Engineer: The target is a PEP-CTERM protein-sorting domain-containing protein from Cerasicoccus: MNKQLTTTLIFALSAGSAMAMLDITLPGNSTQSNWANLNGDVYTEPTYPVFAGSFAIETDPFEAPIAADAGSAEFTKVSGGGLFFPLSFGGSLYNGNTPGTYTIYDNSPIAGLETVVFQTDAGSEMMVAPVLSFNSGAQNLAADFTASVTGDFDTTVYAFQWDLSGIFDTISNYEIVWTTPPHNANYAMQINAGDTFGQAIPEPSTYALILGAACGALLLMRRQRR

The starting design is an 81-residue minibinder: SDDEGASDEGLTPEQKIEKRIRKLIRRAMARTLTKILKNEDEIEELKAAGPSEDNEKRIEELEEEIEEYQEMLAILQSLLQ

Where do they meet?

Analyst: The binder's first helix lies along an aromatic-rich target surface that includes F55, F85, F89, Y94, F153 and Y187, with acidic D121 and D154 at one end. Its second helix makes lighter contact. All structures and effects on binding here are computed predictions, not measurements.

Engineer: The first mutant is L37A. This first-helix leucine rests against target F55, F85 and Y94.

Analyst: The change is computed to be strongly unfavorable, so the start remains the running best. No reliable pose emerges. Alanine is probably too short to fill the space among those rings.

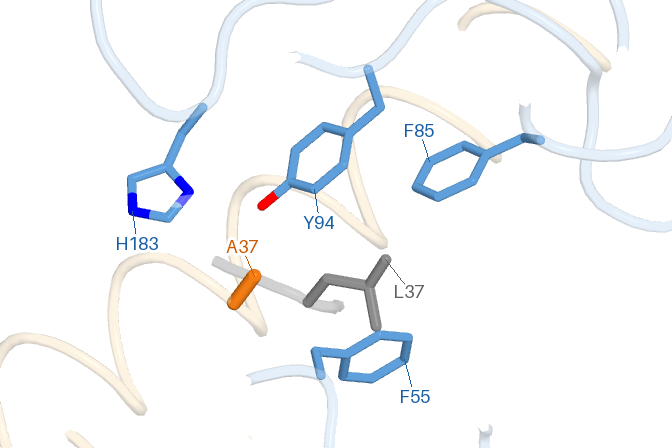
L37A with target F55, F85, Y94 and H183; close-ups show the old side chain gray, the new one orange and target residues blue. These views use one predicted model apiece and draw its polar contacts as dashes; the text counts only contacts that most of the models share.

Engineer: What about G5P, in the binder's opening loop? The glycine grazes target N37.

Analyst: That is computed to be neutral and is not kept. Proline makes no lasting contact, and there was little to lose.

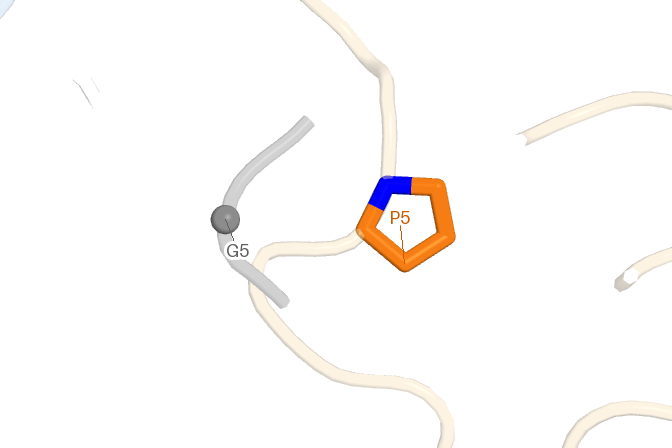
G5P, with the old binder overlaid on the new pose and no target residue near enough to draw.

Engineer: And E40D? This first-helix glutamate has no regular target partner.

Analyst: The computed effect is negligible, so E40 stays. Aspartate keeps the charge and only brushes target G53.

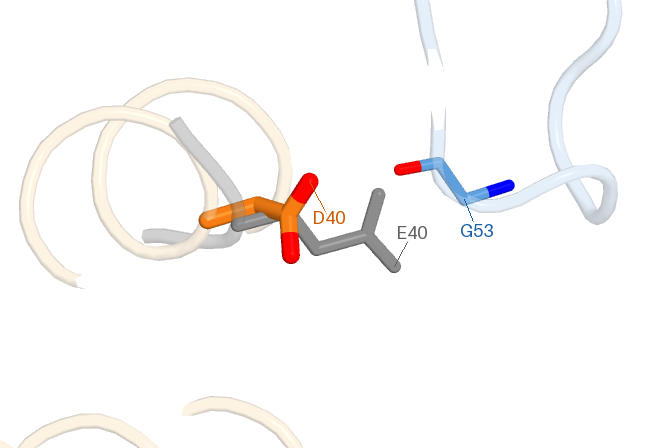
E40D beside target G53.

Engineer: R27F replaces a first-helix arginine that forms a salt bridge with target D121 and lies against F153 and Y187.

Analyst: It is computed to be highly unfavorable and is dropped. Phenylalanine meets target M19 and Y187, and binder E40 and D41 gain contacts, but the salt bridge disappears. A ring probably cannot replace a side chain that both lies along aromatics and pairs with an acid.

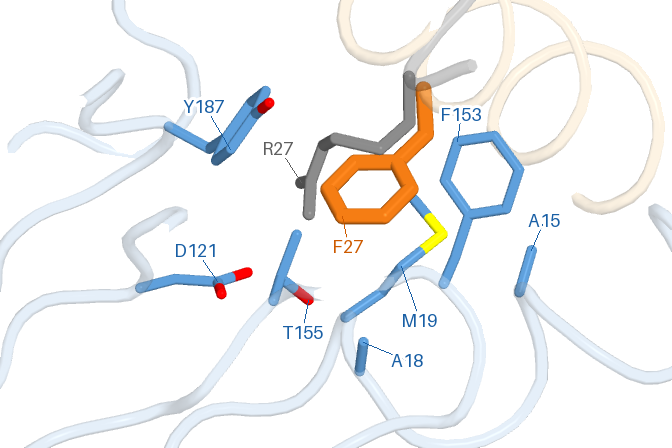
R27F among target M19, D121, F153 and Y187.

Engineer: How does A30N fare? The alanine, mid-helix, touches target G90 and makes a backbone hydrogen bond with F89.

Analyst: This is computed to be favorable and becomes the running best. Asparagine sits against target F85 and Y187, hydrogen-bonding to S92, Y187 and the backbone of F89 and G91. Its amide seems to satisfy polar groups that a methyl cannot, outweighing contacts lost by binder L24 and R31.

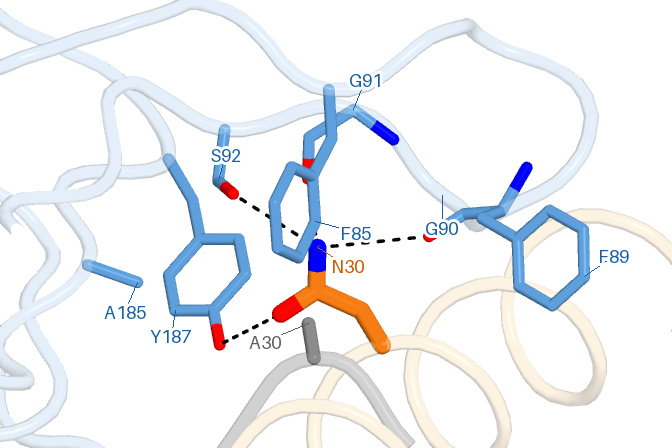
A30N with target F85, F89, G91, S92 and Y187.

Engineer: On that background, L76R changes a second-helix leucine that touches target L9.

Analyst: The mutant is computed to be neutral and is set aside. Arginine finds no steady partner, while binder L24 and D41 pick up contacts. The L9 contact looks dispensable.

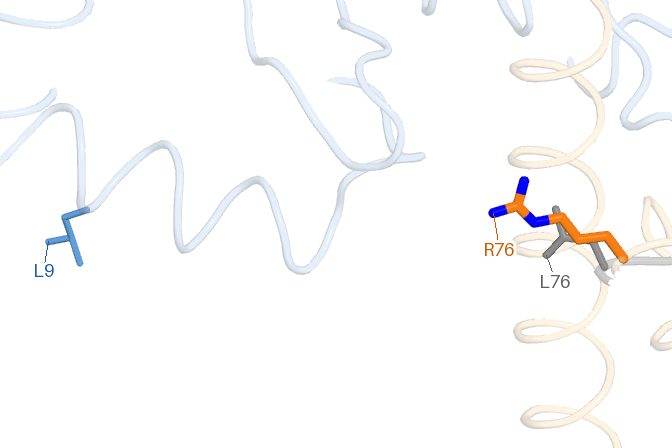
L76R near target L9.

Engineer: What of K19R, in the first helix? The lysine has no persistent target contact.

Analyst: No real difference is computed, and K19 stays. Arginine is equally unengaged, though binder I21 and L24 gain some packing.

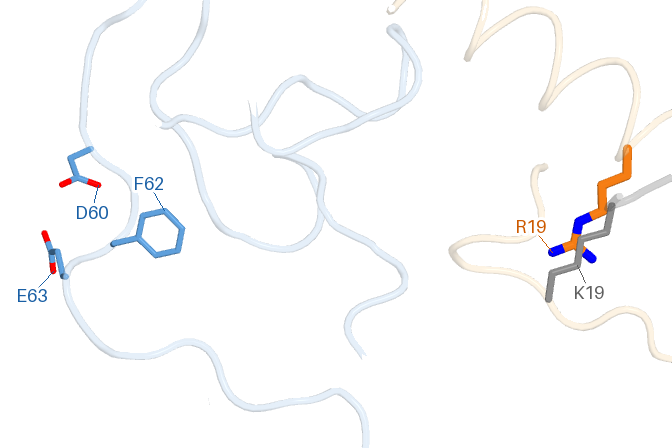
K19R with target D60, F62 and E63.

Engineer: L24F and R31K come together in the first helix. The leucine touches target M19; the arginine lies against F153 and T155 and hydrogen-bonds to the F153 backbone.

Analyst: The pair is computed to be unfavorable and is discarded. The new phenylalanine meets target F153, while lysine turns to D154, forming a salt bridge and a backbone hydrogen bond. Binder N30 loses its bond to target F89. The rearranged hydrogen bonds may be the cost, but neither change can be singled out.

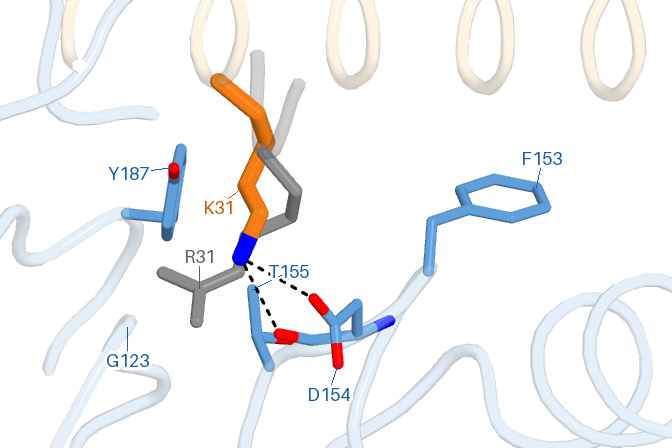
R31K with target F153, D154 and T155.

Engineer: Now L37R with E71L. The leucine contacts target F85 and Y94, and the second-helix glutamate skims L5.

Analyst: Together they are computed to be neutral, leaving the running best unchanged. The new leucine has no stable contact, while arginine lies against target F55 and Y94. Its long hydrocarbon stem may provide the packing that alanine could not.

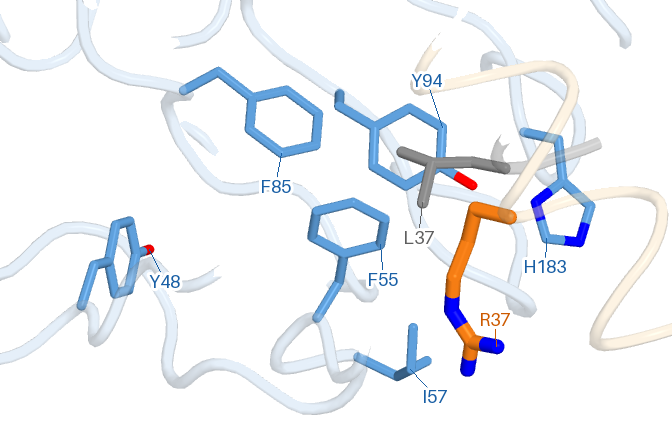
L37R among target F55, F85 and Y94.

Engineer: L76K again alters the leucine beside target L9.

Analyst: The computed outcome is level, so it is not adopted. The pose moves, binder L24 gains target F153, and lysine, like arginine, holds nothing steadily.

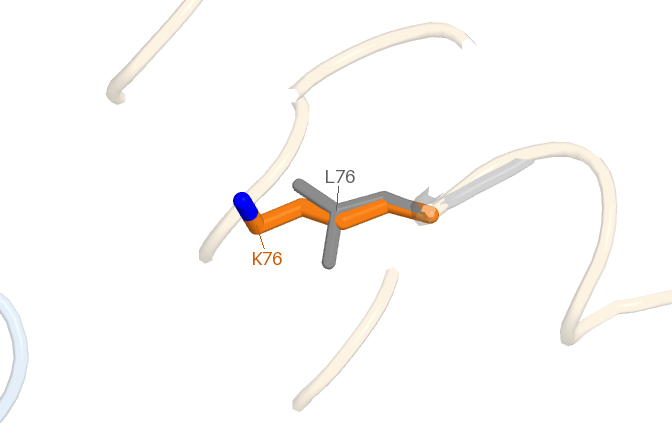
L76K, with the old binder overlaid on the new pose and no target residue in drawing range.

Engineer: And A28F with L76I? The first-helix alanine touches target F153, and the leucine touches L9.

Analyst: This combination is computed to be neutral and is not retained. Phenylalanine still meets target F153, isoleucine grazes L5, and binder L33 gains target F55. The larger ring apparently fits without an evident benefit.

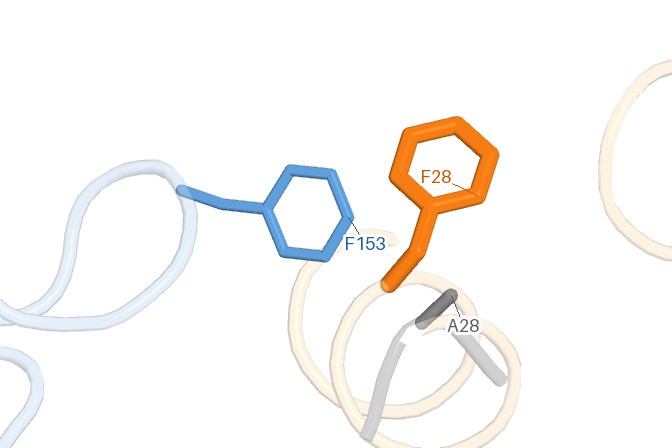
A28F against target F153.

Engineer: E71Y with L76I changes the second-helix residues that skim target L5 and rest on L9.

Analyst: Little change is computed, and the running best stands. Neither new side chain keeps a contact, although the pose shifts and binder R27 reaches target T155. Both positions seem peripheral.

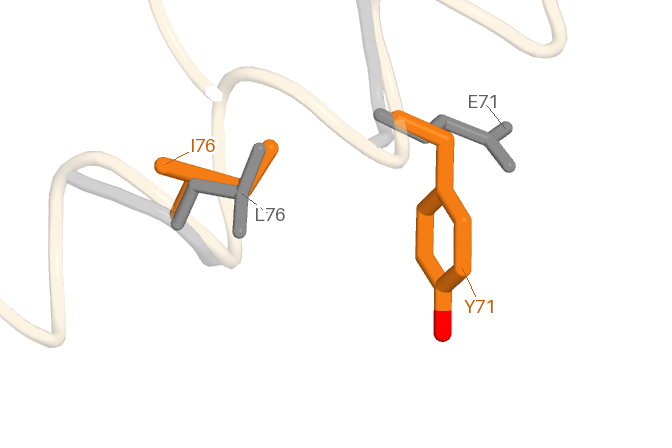
L76I and E71Y, with the old binder overlaid on the new pose and no target residue close enough to show.

Engineer: What does Q77W do? This second-helix glutamine has no consistent target contact.

Analyst: It is computed to be neutral, so Q77 remains. Even tryptophan finds nothing to settle against.

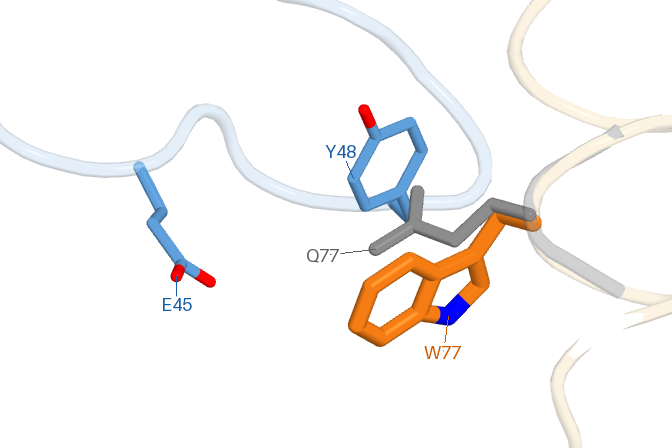
Q77W with target E45 and Y48, the old binder overlaid on the new pose.

Engineer: K19W puts tryptophan in place of the unengaged first-helix lysine.

Analyst: The computed result is essentially unchanged, and lysine stays. None of the side chains tried here engages the target, which likely explains the indifference.

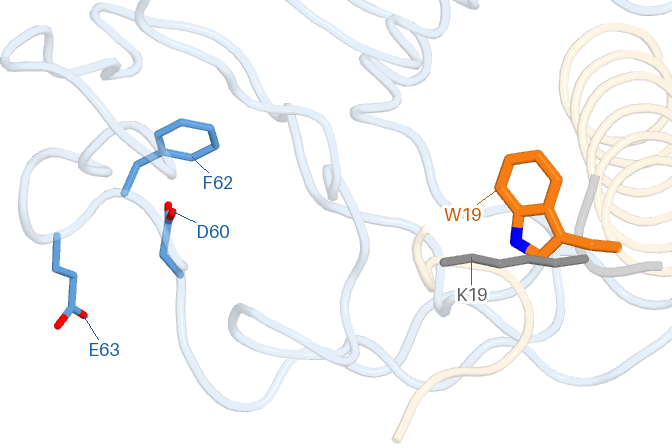
K19W with target D60, F62 and E63.

Engineer: Consider T34V with L73F. The first-helix threonine touches target Y94, and the second-helix leucine touches F89.

Analyst: The pair is computed to be favorable and becomes the running best. Valine contacts target Y94 and H183, while phenylalanine spans F55 and F89. The pose shifts: binder R27, L33 and I36 gain target T155, I57 and A52 respectively, while binder N30 and L33 lose contacts with target F89. Trading a hydroxyl for a methyl and adding a ring both plausibly suit this aromatic patch, but their contributions cannot be separated.

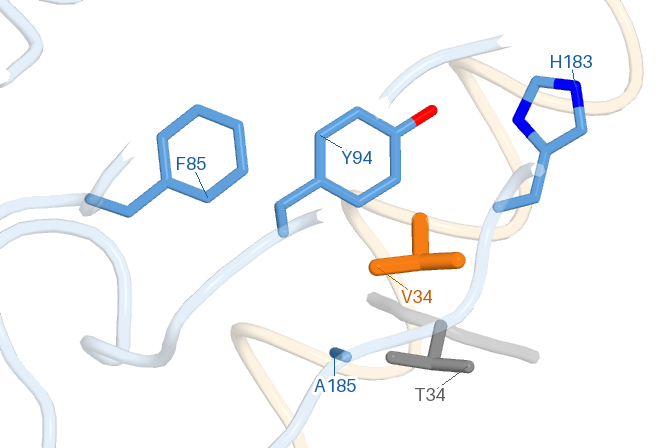
T34V with target F85, Y94 and H183.

Engineer: From there, G5N with R31Y. The loop glycine brushes target A36 and N37; the arginine touches T155 and hydrogen-bonds to the F153 backbone.

Analyst: These changes are computed to be unfavorable and are not carried forward. Asparagine bonds to the target A36 backbone, and tyrosine lies against F153 and D154 without arginine's hydrogen bond. The pose moves, and despite gains elsewhere, binder R27 loses target F153 and its bond to T155, while binder L33 loses target I57. Both mutants replacing R31 lose the F153 backbone bond, which suggests it matters, though each carries another change.

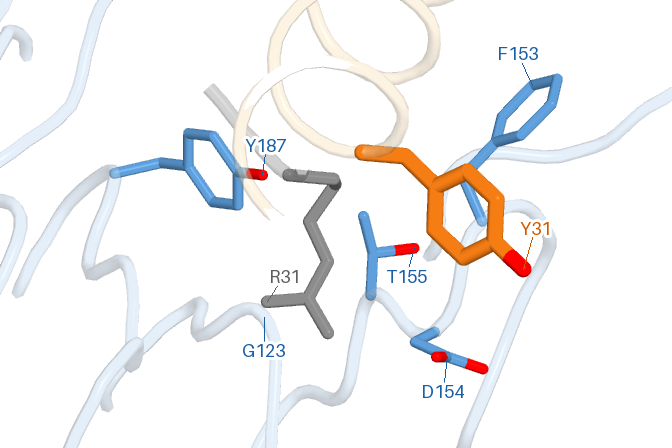
R31Y with target F153, D154 and T155.

Engineer: And E40L? The glutamate now rests on target A52 and hydrogen-bonds to the G53 backbone.

Analyst: That is computed to be neutral, so E40 is retained. Leucine only skims target F51 and G53, and binder L33 loses target I57. The contacts don't explain why these losses cost so little.

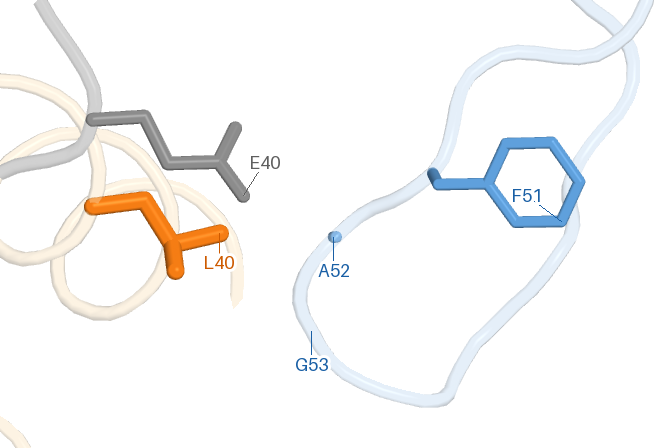
E40L with target F51, A52 and G53.

Engineer: Which design is best overall?

Analyst: The one carrying A30N, T34V and L73F. It is computed to be far more favorable than the start, with a confidently predicted interface: SDDEGASDEGLTPEQKIEKRIRKLIRRAMNRTLVKILKNEDEIEELKAAGPSEDNEKRIEELEEEIEEYQEMFAILQSLLQ

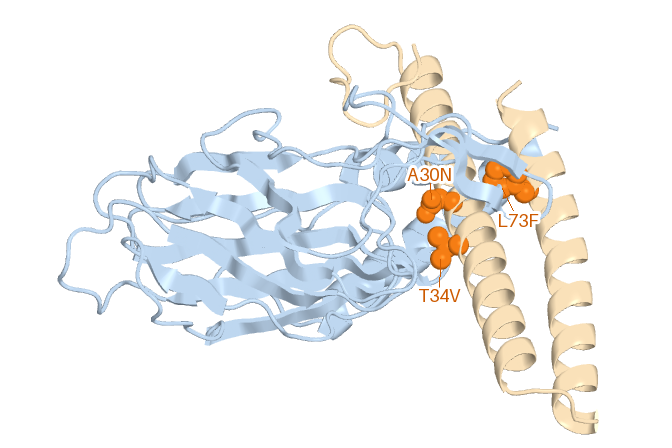
The final complex, with the target pale blue, the binder pale orange and side chains that differ from the start as orange spheres.

Engineer: So what does this target want from a binder?

Analyst: The predictions favor a helix that combines aromatic packing with well-placed polar groups. At binder position 27 they favor arginine, paired with target D121, and at 30 asparagine, bonding to target G91, S92 and Y187. Position 37 appears to need a long side chain against the rings around target Y94: leucine serves, and arginine is tolerated in a paired change.

Binder V34 and F73 are favored together, covering target Y94, H183, F55 and F89. Arginine at 31, bonded to the target F153 backbone, looks worth keeping, on less direct evidence.

The predictions argue most clearly against shrinking binder L37 to alanine or swapping R27 for phenylalanine. The changes tried at binder positions 5, 19, 40, 71, 76 and 77 bring no computed gain, and added bulk offers little where it finds no target surface to meet.